The target is a zinc-binding protein from Bacillota.

Target sequence: MSNCDCGCSSAPVLFFSCSGGSNVGQIANDVCRQLTMDGQGKLFCLAGVGGKIGSFVEKAKDGSKVIVIDGCNLHCARKILENADIPINTHIVLTDLGVAKNNNLINEQTVIHENKVKILQIIMENNK

Starting nanobody, numbered sequentially along the chain: QVQLVESGGGLVQPGGSLRLSCAASRSSISSLVAGWYRQAPGKERESVASHLINGMTLYADSVKGRFTISRDNAKNTVYLQMNSLKPEDTAVYYCTTFNVRRRKTSWGQGTQVTVSS

Co-folded model of the target and the binder:
Amino acid sequence: MSNCDCGCSSAPVLFFSCSGGSNVGQIANDVCRQLTMDGQGKLFCLAGVGGKIGSFVEKAKDGSKVIVIDGCNLHCARKILENADIPINTHIVLTDLGVAKNNNLINEQTVIHENKVKILQIIMENNK
Amino acid sequence: QVQLVESGGGLVQPGGSLRLSCAASRSSISSLVAGWYRQAPGKERESVASHLINGMTLYADSVKGRFTISRDNAKNTVYLQMNSLKPEDTAVYYCTTFNVRRRKTSWGQGTQVTVSS
Repeated sequence: MSNCDCGCSSAPVLFFSCSGGSNVGQIANDVCRQLTMDGQGKLFCLAGVGGKIGSFVEKAKDGSKVIVIDGCNLHCARKILENADIPINTHIVLTDLGVAKNNNLINEQTVIHENKVKILQIIMENNK
Repeated sequence: QVQLVESGGGLVQPGGSLRLSCAASRSSISSLVAGWYRQAPGKERESVASHLINGMTLYADSVKGRFTISRDNAKNTVYLQMNSLKPEDTAVYYCTTFNVRRRKTSWGQGTQVTVSS
């Protein structure tokens, strides 16, 4: 582990988000991007896992805590990880948090902020 | 279900300060995410401040550096200290809690804050 190191004894945290053509997919991605910039984990490439690129699949399986955020109940991100036999520690669906799905791809920061708060707390509860 | 009652709203001049309180009952807030939303006339409600269970706080960009959320678990109370108030802060302010396990948000009835120019 020459380039990336967790400063504590906890396992690395990887985020995978839906990238879909809806508000909820884009909110999932925006939240994961902000959590990464906040130092809460690292947004990882879902497309690399879906394409079964070995280095991405190996890193996702290598003791990491895997957090999957889907926009809606189609569970696209979850299914991609399951197809690659990657264990999932936390799965969050934005429509389950009360976000109404629509086709707006550019979301207001207040909506992203609200969902970031909820997602972060759910993640912290599952790390106990 | 937690019951939330806000107080401390009122009329204040630009540049002034105000402190909102939210008394919770029927359940402890110690295991809940606490928050404040606001809704100005003709606008959508927006989250302005949140206090996670572990003490981490998050703020909307429009209020960062001016507003401070806090809680006192022993008093079962959530606070919002609002400094350097601007007319655009005029809104009804709602106390909220988020129950992580139930994935449900509870709301107070709101308290009016008016910042007159």

All the structures and outcomes here come from computation, so they are plausible predictions that no experiment has checked.

## Design 1: Ser50 to Val

We begin in the nanobody's CDR2, where Ser50 rests against the target's Val117, and mutate it to Val. The design ranks far lower, and the starting sequence remains our baseline. The model cannot place this binder with confidence, so we have no new contacts to interpret. Valine branches right next to the backbone and may fit awkwardly here, but that is a guess.

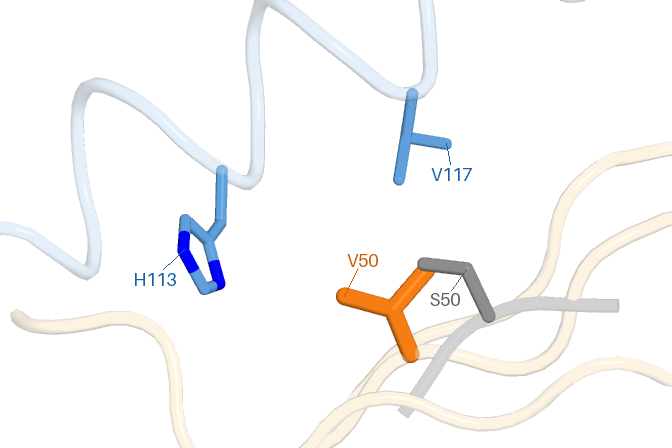
Ser50 to Val beside the target's His113 and Val117, with the old side chain in gray, the new one in orange and target residues in blue. Dashes in these pictures mark polar contacts in a single prediction; the text goes by what most predictions agree on, which may be fewer bonds.

## Design 2: Leu58 to Pro

Leu58, also in CDR2, lies against the same target residue, Val117. With Pro in its place, computed binding goes down, and we keep the baseline. Proline still touches Val117, but the binder's Leu52 comes away from the target's Leu120 and Gln121. Proline restricts the backbone and has no amide hydrogen to donate, so it probably disturbs how CDR2 sits.

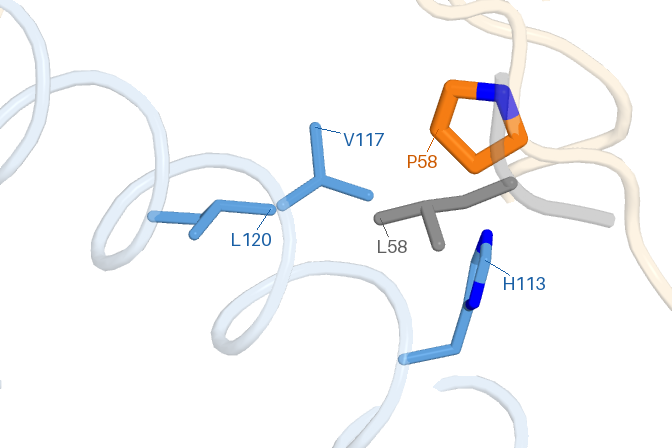
Leu58 to Pro, with the target's His113, Val117 and Leu120.

## Design 3: Arg103 to Trp

In CDR3, Arg103 lies along the target's Leu97 and Ile122. We mutate it to Trp. This design is predicted to bind more weakly and is set aside.

Locally, the tryptophan keeps both neighbors, reaches the target's Lys118 and hydrogen bonds to the backbone of Leu97. Elsewhere the interface shifts. The binder's Ser47 and Leu58 gain contacts, but its Val100 leaves the target's Ile122, and its Tyr37 loses a hydrogen bond to the target's Glu114. Making room for the large ring may cost more than the ring returns.

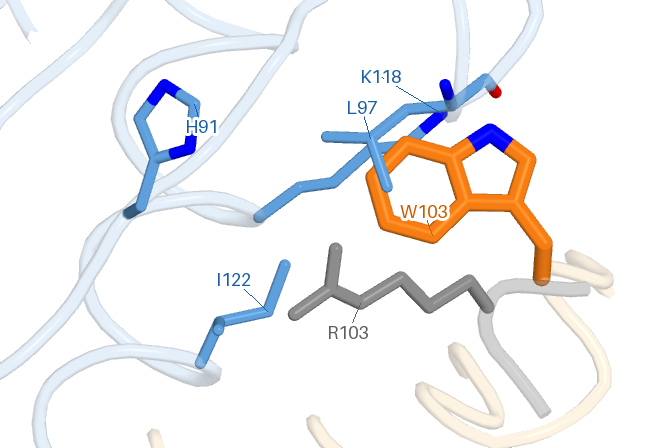
Arg103 to Trp among the target's His91, Leu97, Lys118 and Ile122.

## Design 4: Ile53 to Gln

Ile53 in CDR2 meets the target's Gln121 through both packing and a backbone hydrogen bond. When we change it to Gln, predicted affinity falls, so the baseline stands.

The glutamine only grazes the target's Gln121 and Lys128. The backbone bond is gone, and the binder's Leu52 slips off the target's Met124. A new salt bridge from the binder's Arg101 to the target's Glu125 does not make up the difference. A compact, branched side chain seems to hold this turn in place better than a flexible polar one.

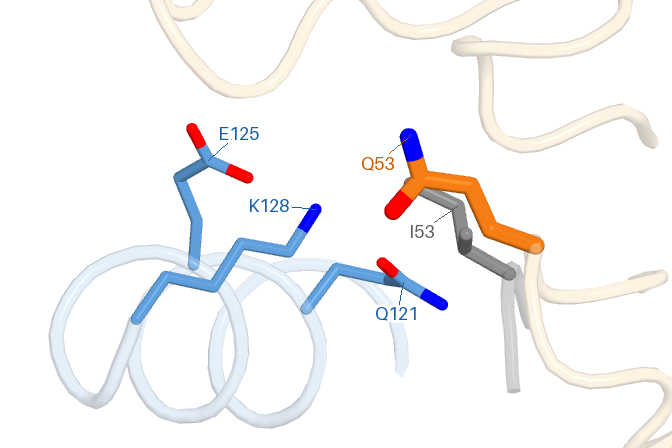
Ile53 to Gln near the target's Gln121, Glu125 and Lys128.

## Design 5: Ser50 to Asp

We return to the binder's Ser50, whose partner is the target's Val117, and try Asp. The design ranks higher and becomes the baseline.

Asp50 stays against Val117 and also reaches the target's His113, packing against it and forming a hydrogen bond. The binder's Ser47 bonds to His113 too, and its Thr105 to the target's Lys118, while a few contacts lapse, including the bond from the binder's Tyr37 to the target's Glu114. Engaging the histidine, a natural partner for a carboxylate, is the likeliest source of the gain.

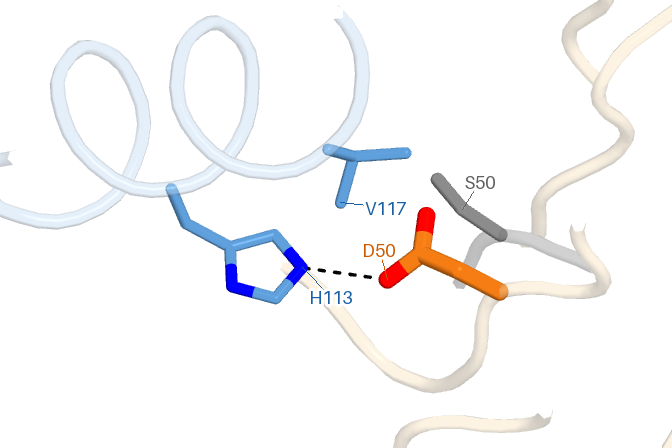
Ser50 to Asp, with the target's His113 and Val117.

## Design 6: Ile53 to Val

Next we shorten the binder's Ile53, which packs against and hydrogen bonds to the target's Gln121, to Val. Computed binding is about the same, and we stay with Ile. Valine preserves both interactions, while farther away the binder's Arg45 forms a salt bridge with the target's Glu114. The result suggests that a small, branched hydrophobic residue is enough here.

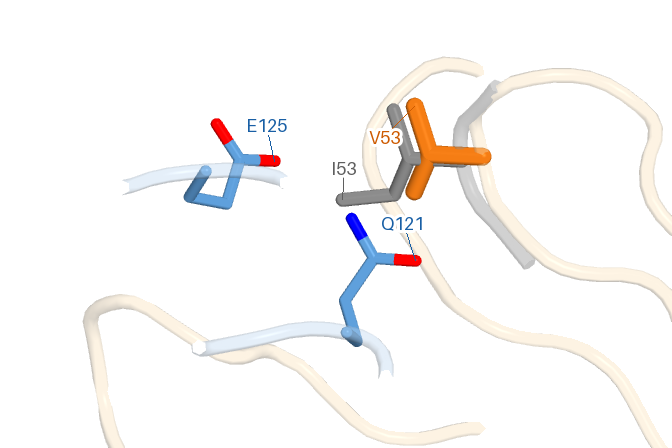
Ile53 to Val beside the target's Gln121 and Glu125.

## Design 7: Phe98 to Trp

Phe98 in CDR3 leans on the target's Lys118, and the mutation is to Trp. Predicted affinity rises, so we carry Trp98 forward along with Asp50.

The larger ring keeps Lys118 and extends to the target's Gln121 and Ile122. The binder's Met56 also makes contact with the target's Met124, though its Thr105 loses the bond to Lys118. Tryptophan probably covers helix surface that phenylalanine leaves open, including the nonpolar stems of the lysine and glutamine.

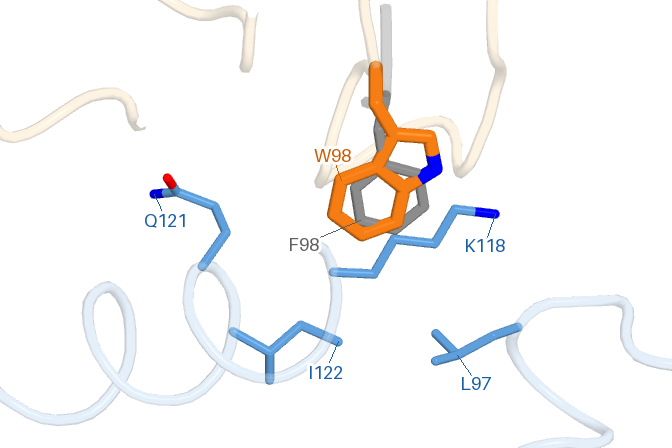
Phe98 to Trp among the target's Leu97, Lys118, Gln121 and Ile122.

## Design 8: Asp50 to Tyr

The binder's Asp50 hydrogen bonds to the target's His113 and packs against it and Val117. We mutate it to Tyr. This design is predicted to bind more tightly, and our baseline now has Tyr50 and Trp98.

The bond to His113 disappears, but the ring lies across the target's His113, Glu114 and Val117. Around it, the binder's Tyr37 regains its bond to Glu114, Leu52 reaches Val117, and Ser47 trades its bond to His113 for a backbone bond with the target's Thr110. Broad coverage of this patch appears to be worth more than the aspartate's polar grip.

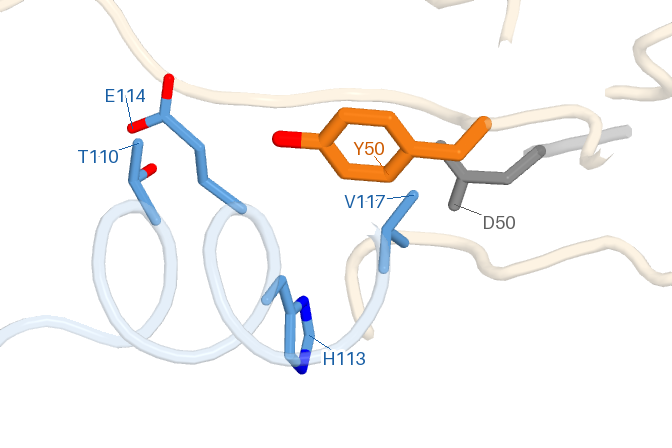
Asp50 to Tyr, with the target's Thr110, His113, Glu114 and Val117.

## Design 9: Tyr50 to Asn

Now we replace the binder's Tyr50, spanning the target's His113, Glu114 and Val117, with Asn. The mutation is expected to hurt, and Tyr stays. Asparagine hydrogen bonds to His113 and touches Val117, much as aspartate does. However, it misses Glu114, and the binder's Leu58 loses the target's His113 and Lys116. Again, a hydrogen bond seems a poor substitute for the ring's coverage.

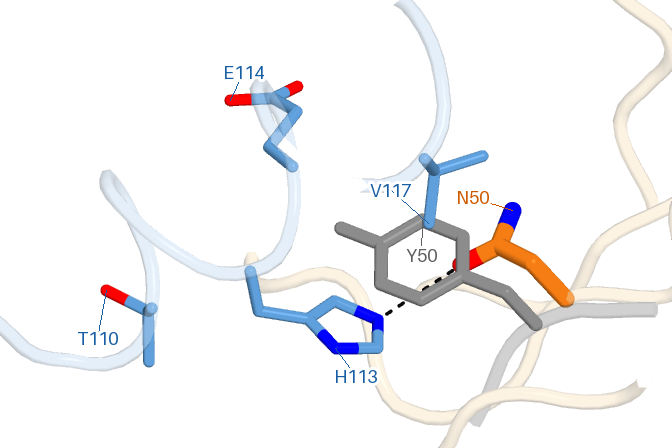
Tyr50 to Asn near the target's Thr110, His113, Glu114 and Val117.

## Design 10: Leu58 to Lys

In the current baseline, the binder's Leu58 touches the target's His113, Lys116 and Val117. With Lys here the design ranks lower, so we keep Leu. The lysine forms a salt bridge with the target's Asp38, but it also brings a positive charge close to Lys116, and of the original packing only Val117 remains. Repulsion and lost packing probably outweigh the new ion pair.

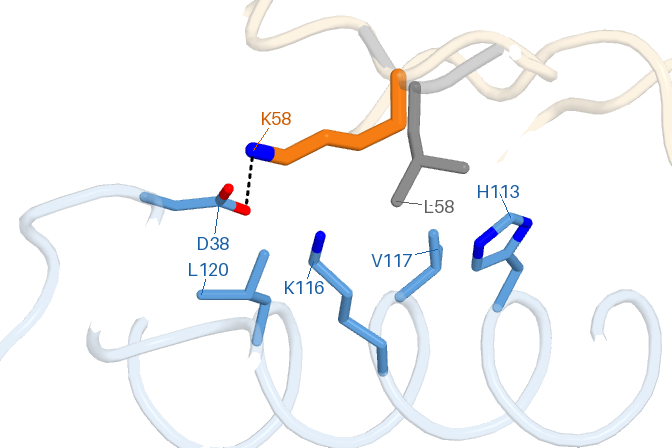
Leu58 to Lys among the target's Asp38, His113, Lys116, Val117 and Leu120.

## Design 11: Thr105 to Asp

Thr105 in CDR3 just brushes the target's Lys118, and we mutate it to Asp. Predicted affinity is essentially unchanged, and so is the baseline. The aspartate makes a salt bridge with Lys118 while sitting near the target's negatively charged Glu114. Attraction and repulsion may roughly cancel.

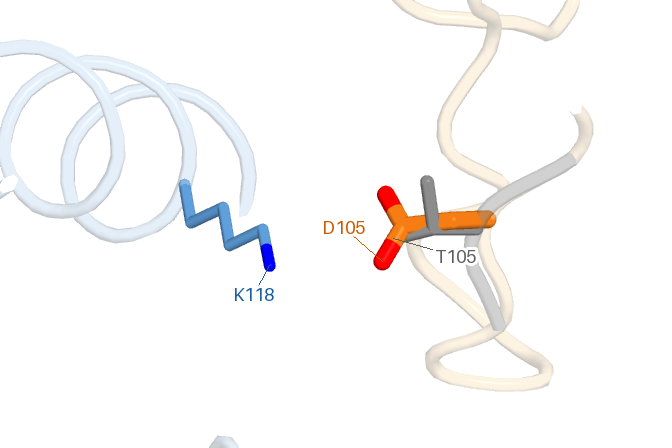
Thr105 to Asp beside the target's Lys118.

## Design 12: Arg103 to Tyr

We come back to the binder's Arg103, against the target's Leu97 and Ile122, this time with Tyr. The design ranks about level with the baseline, and we retain Arg.

Tyrosine holds both contacts and adds the target's Asp96, while the binder's Trp98 loses the target's Gln121. The positive charge therefore looks dispensable. This site seems to accept a ring of tyrosine's size more readily than tryptophan, although the two are tested on different baselines.

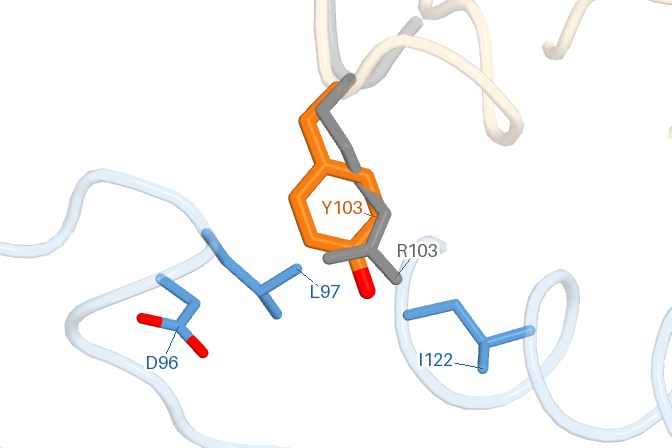
Arg103 to Tyr, with the target's Asp96, Leu97 and Ile122.

## Design 13: Arg101 to Asn

Arg101 in CDR3 makes only glancing contact with the target's Glu125. Changing it to Asn leaves computed binding about where it is, and the mutation is not kept. Asparagine has no lasting contact with the target, so the arginine probably contributes little, even with an opposite charge nearby.

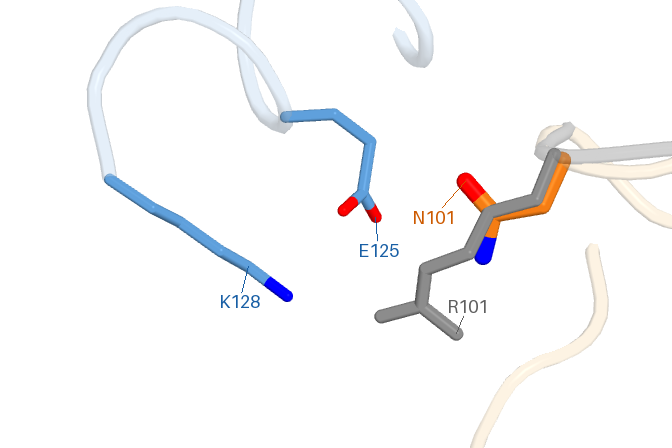
Arg101 to Asn near the target's Glu125 and Lys128.

## Design 14: Tyr50 to Met

Here the binder's Tyr50, covering the target's His113, Glu114 and Val117, becomes Met. Predicted affinity falls sharply, and the baseline keeps Tyr. Methionine touches only Val117, and the binder's Leu52 loses its own contact with that residue. Hydrophobicity alone seems insufficient, since this flexible chain offers neither a flat face nor a hydrogen bond to His113.

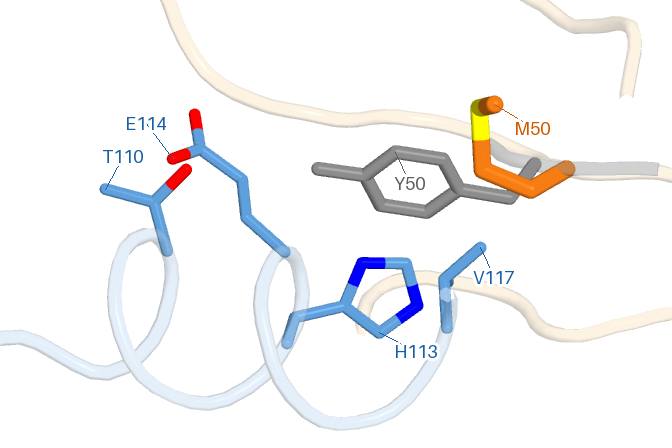
Tyr50 to Met, with the target's Thr110, His113, Glu114 and Val117.

## Design 15: Tyr50 to Phe

Mutating the binder's Tyr50 to Phe removes only the hydroxyl from the ring that lies on the target's His113, Glu114 and Val117. The two designs rank about equally, and Tyr remains in the baseline. Phenylalanine covers the same residues, and elsewhere the binder's Asp61 picks up hydrogen bonds to the target's Gln109. This close comparison points to the ring as the important part of the tyrosine.

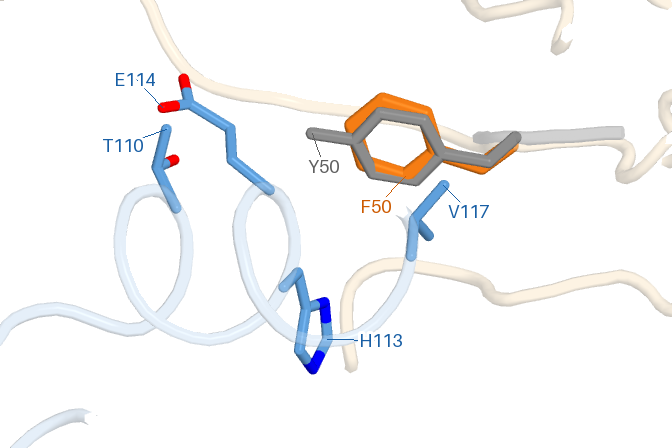
Tyr50 to Phe beside the target's Thr110, His113, Glu114 and Val117.

## Design 16: Val100 to Lys

Val100 in CDR3 nestles among the target's Gln121, Ile122 and Glu125. We mutate it to Lys. The design is predicted to bind much more weakly, and we drop it.

Lysine forms a salt bridge with Glu125 and still touches Ile122, but it loses Gln121, and the binder's Arg103 comes off the target's Leu97. A long, charged side chain probably fits poorly in this snug spot, and an ion pair may not repay the cost of stripping water from it.

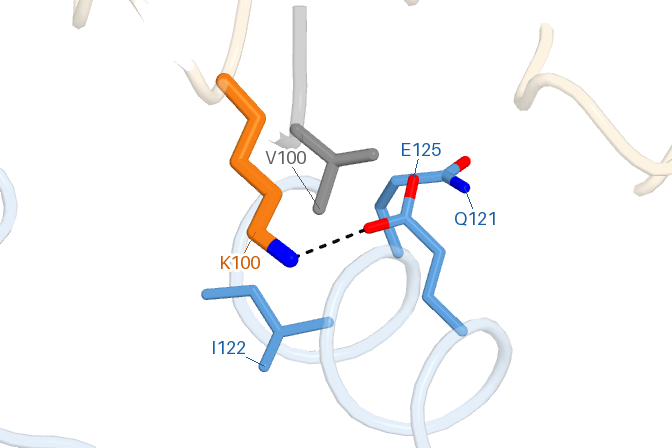
Val100 to Lys among the target's Gln121, Ile122 and Glu125.

## Design 17: Met56 to Tyr

Met56 in CDR2 rests on the target's Met124. With Tyr there, computed binding holds about steady, so we keep Met. The tyrosine leaves Met124, packs against the target's Leu120 and hydrogen bonds to its Asp38. The binder's Asp61 also bonds to the target's Gln109. This looks like an exchange of contacts of similar value.

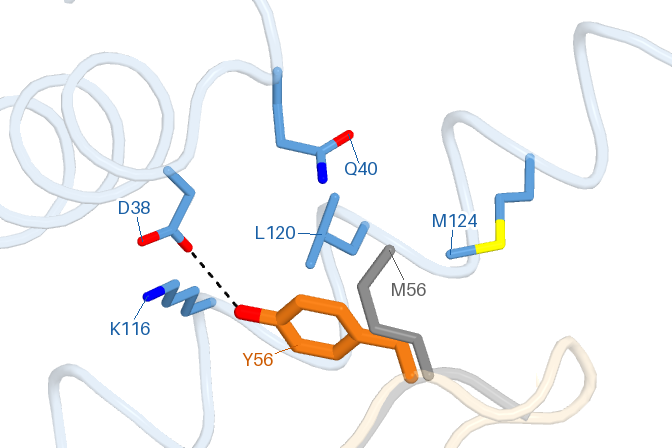
Met56 to Tyr, with the target's Asp38, Gln40, Lys116, Leu120 and Met124.

## Design 18: Thr105 to Trp

We mutate the binder's Thr105, in only faint contact with the target's Lys118, to Trp. Predicted affinity shows no real change, and Thr stays.

Tryptophan packs against the target's Glu114 and Lys118 and hydrogen bonds to Glu114, and the binder's Asp61 again meets the target's Gln109. Meanwhile the binder's Tyr50 loses Glu114, and its Leu52 and Met56 leave the target's Met124. Gains at one edge may be offset by losses at the other.

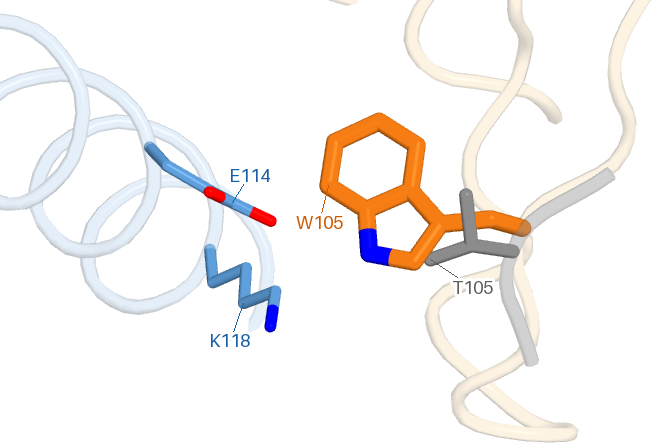
Thr105 to Trp beside the target's Glu114 and Lys118.

## What this target wants

The best design overall is Design 8, which differs from the start by Ser50 to Tyr and Phe98 to Trp. It ranks far higher than the starting nanobody, and its interface is predicted with confidence.

Final sequence: QVQLVESGGGLVQPGGSLRLSCAASRSSISSLVAGWYRQAPGKERESVAYHLINGMTLYADSVKGRFTISRDNAKNTVYLQMNSLKPEDTAVYYCTTWNVRRRKTSWGQGTQVTVSS

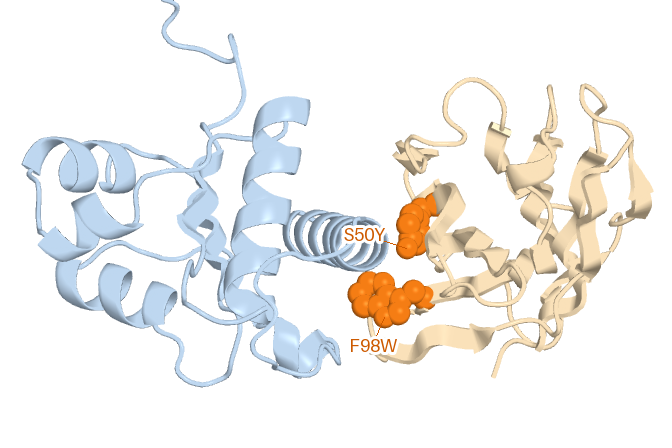
The whole final complex, with the target in pale blue, the binder in pale orange and the side chains that differ from the start as orange spheres.

The predictions favor a binder that closely covers the target's helix from Thr110 to Glu125, with an aromatic ring at each of two binder positions. At 50 they favor Tyr or Phe, lying across the target's His113, Glu114 and Val117. At 98 they favor Trp, spanning the target's Lys118, Gln121 and Ile122.

Around those rings, they favor keeping the binder's hydrophobic residues: Leu58 against the target's His113, Lys116 and Val117, Val100 against its Gln121, Ile122 and Glu125, and Ile or Val at 53 to preserve the backbone bond to its Gln121. The binder's Leu52 and framework residues Tyr37 and Ser47 also support the modelled interface, though they are not varied here. Binder positions 56, 101 and 105 tolerate the substitutions tried, and 103 accepts Arg or Tyr.

The predictions disfavor Val or Met at binder position 50, where even Asp and Asn fall short of a ring. They also disfavor Gln at 53, Pro at 58 and Trp at 103. Lys at 58 or 100 is expected to hurt despite forming a salt bridge, so against this target, good packing should not be traded for an ion pair.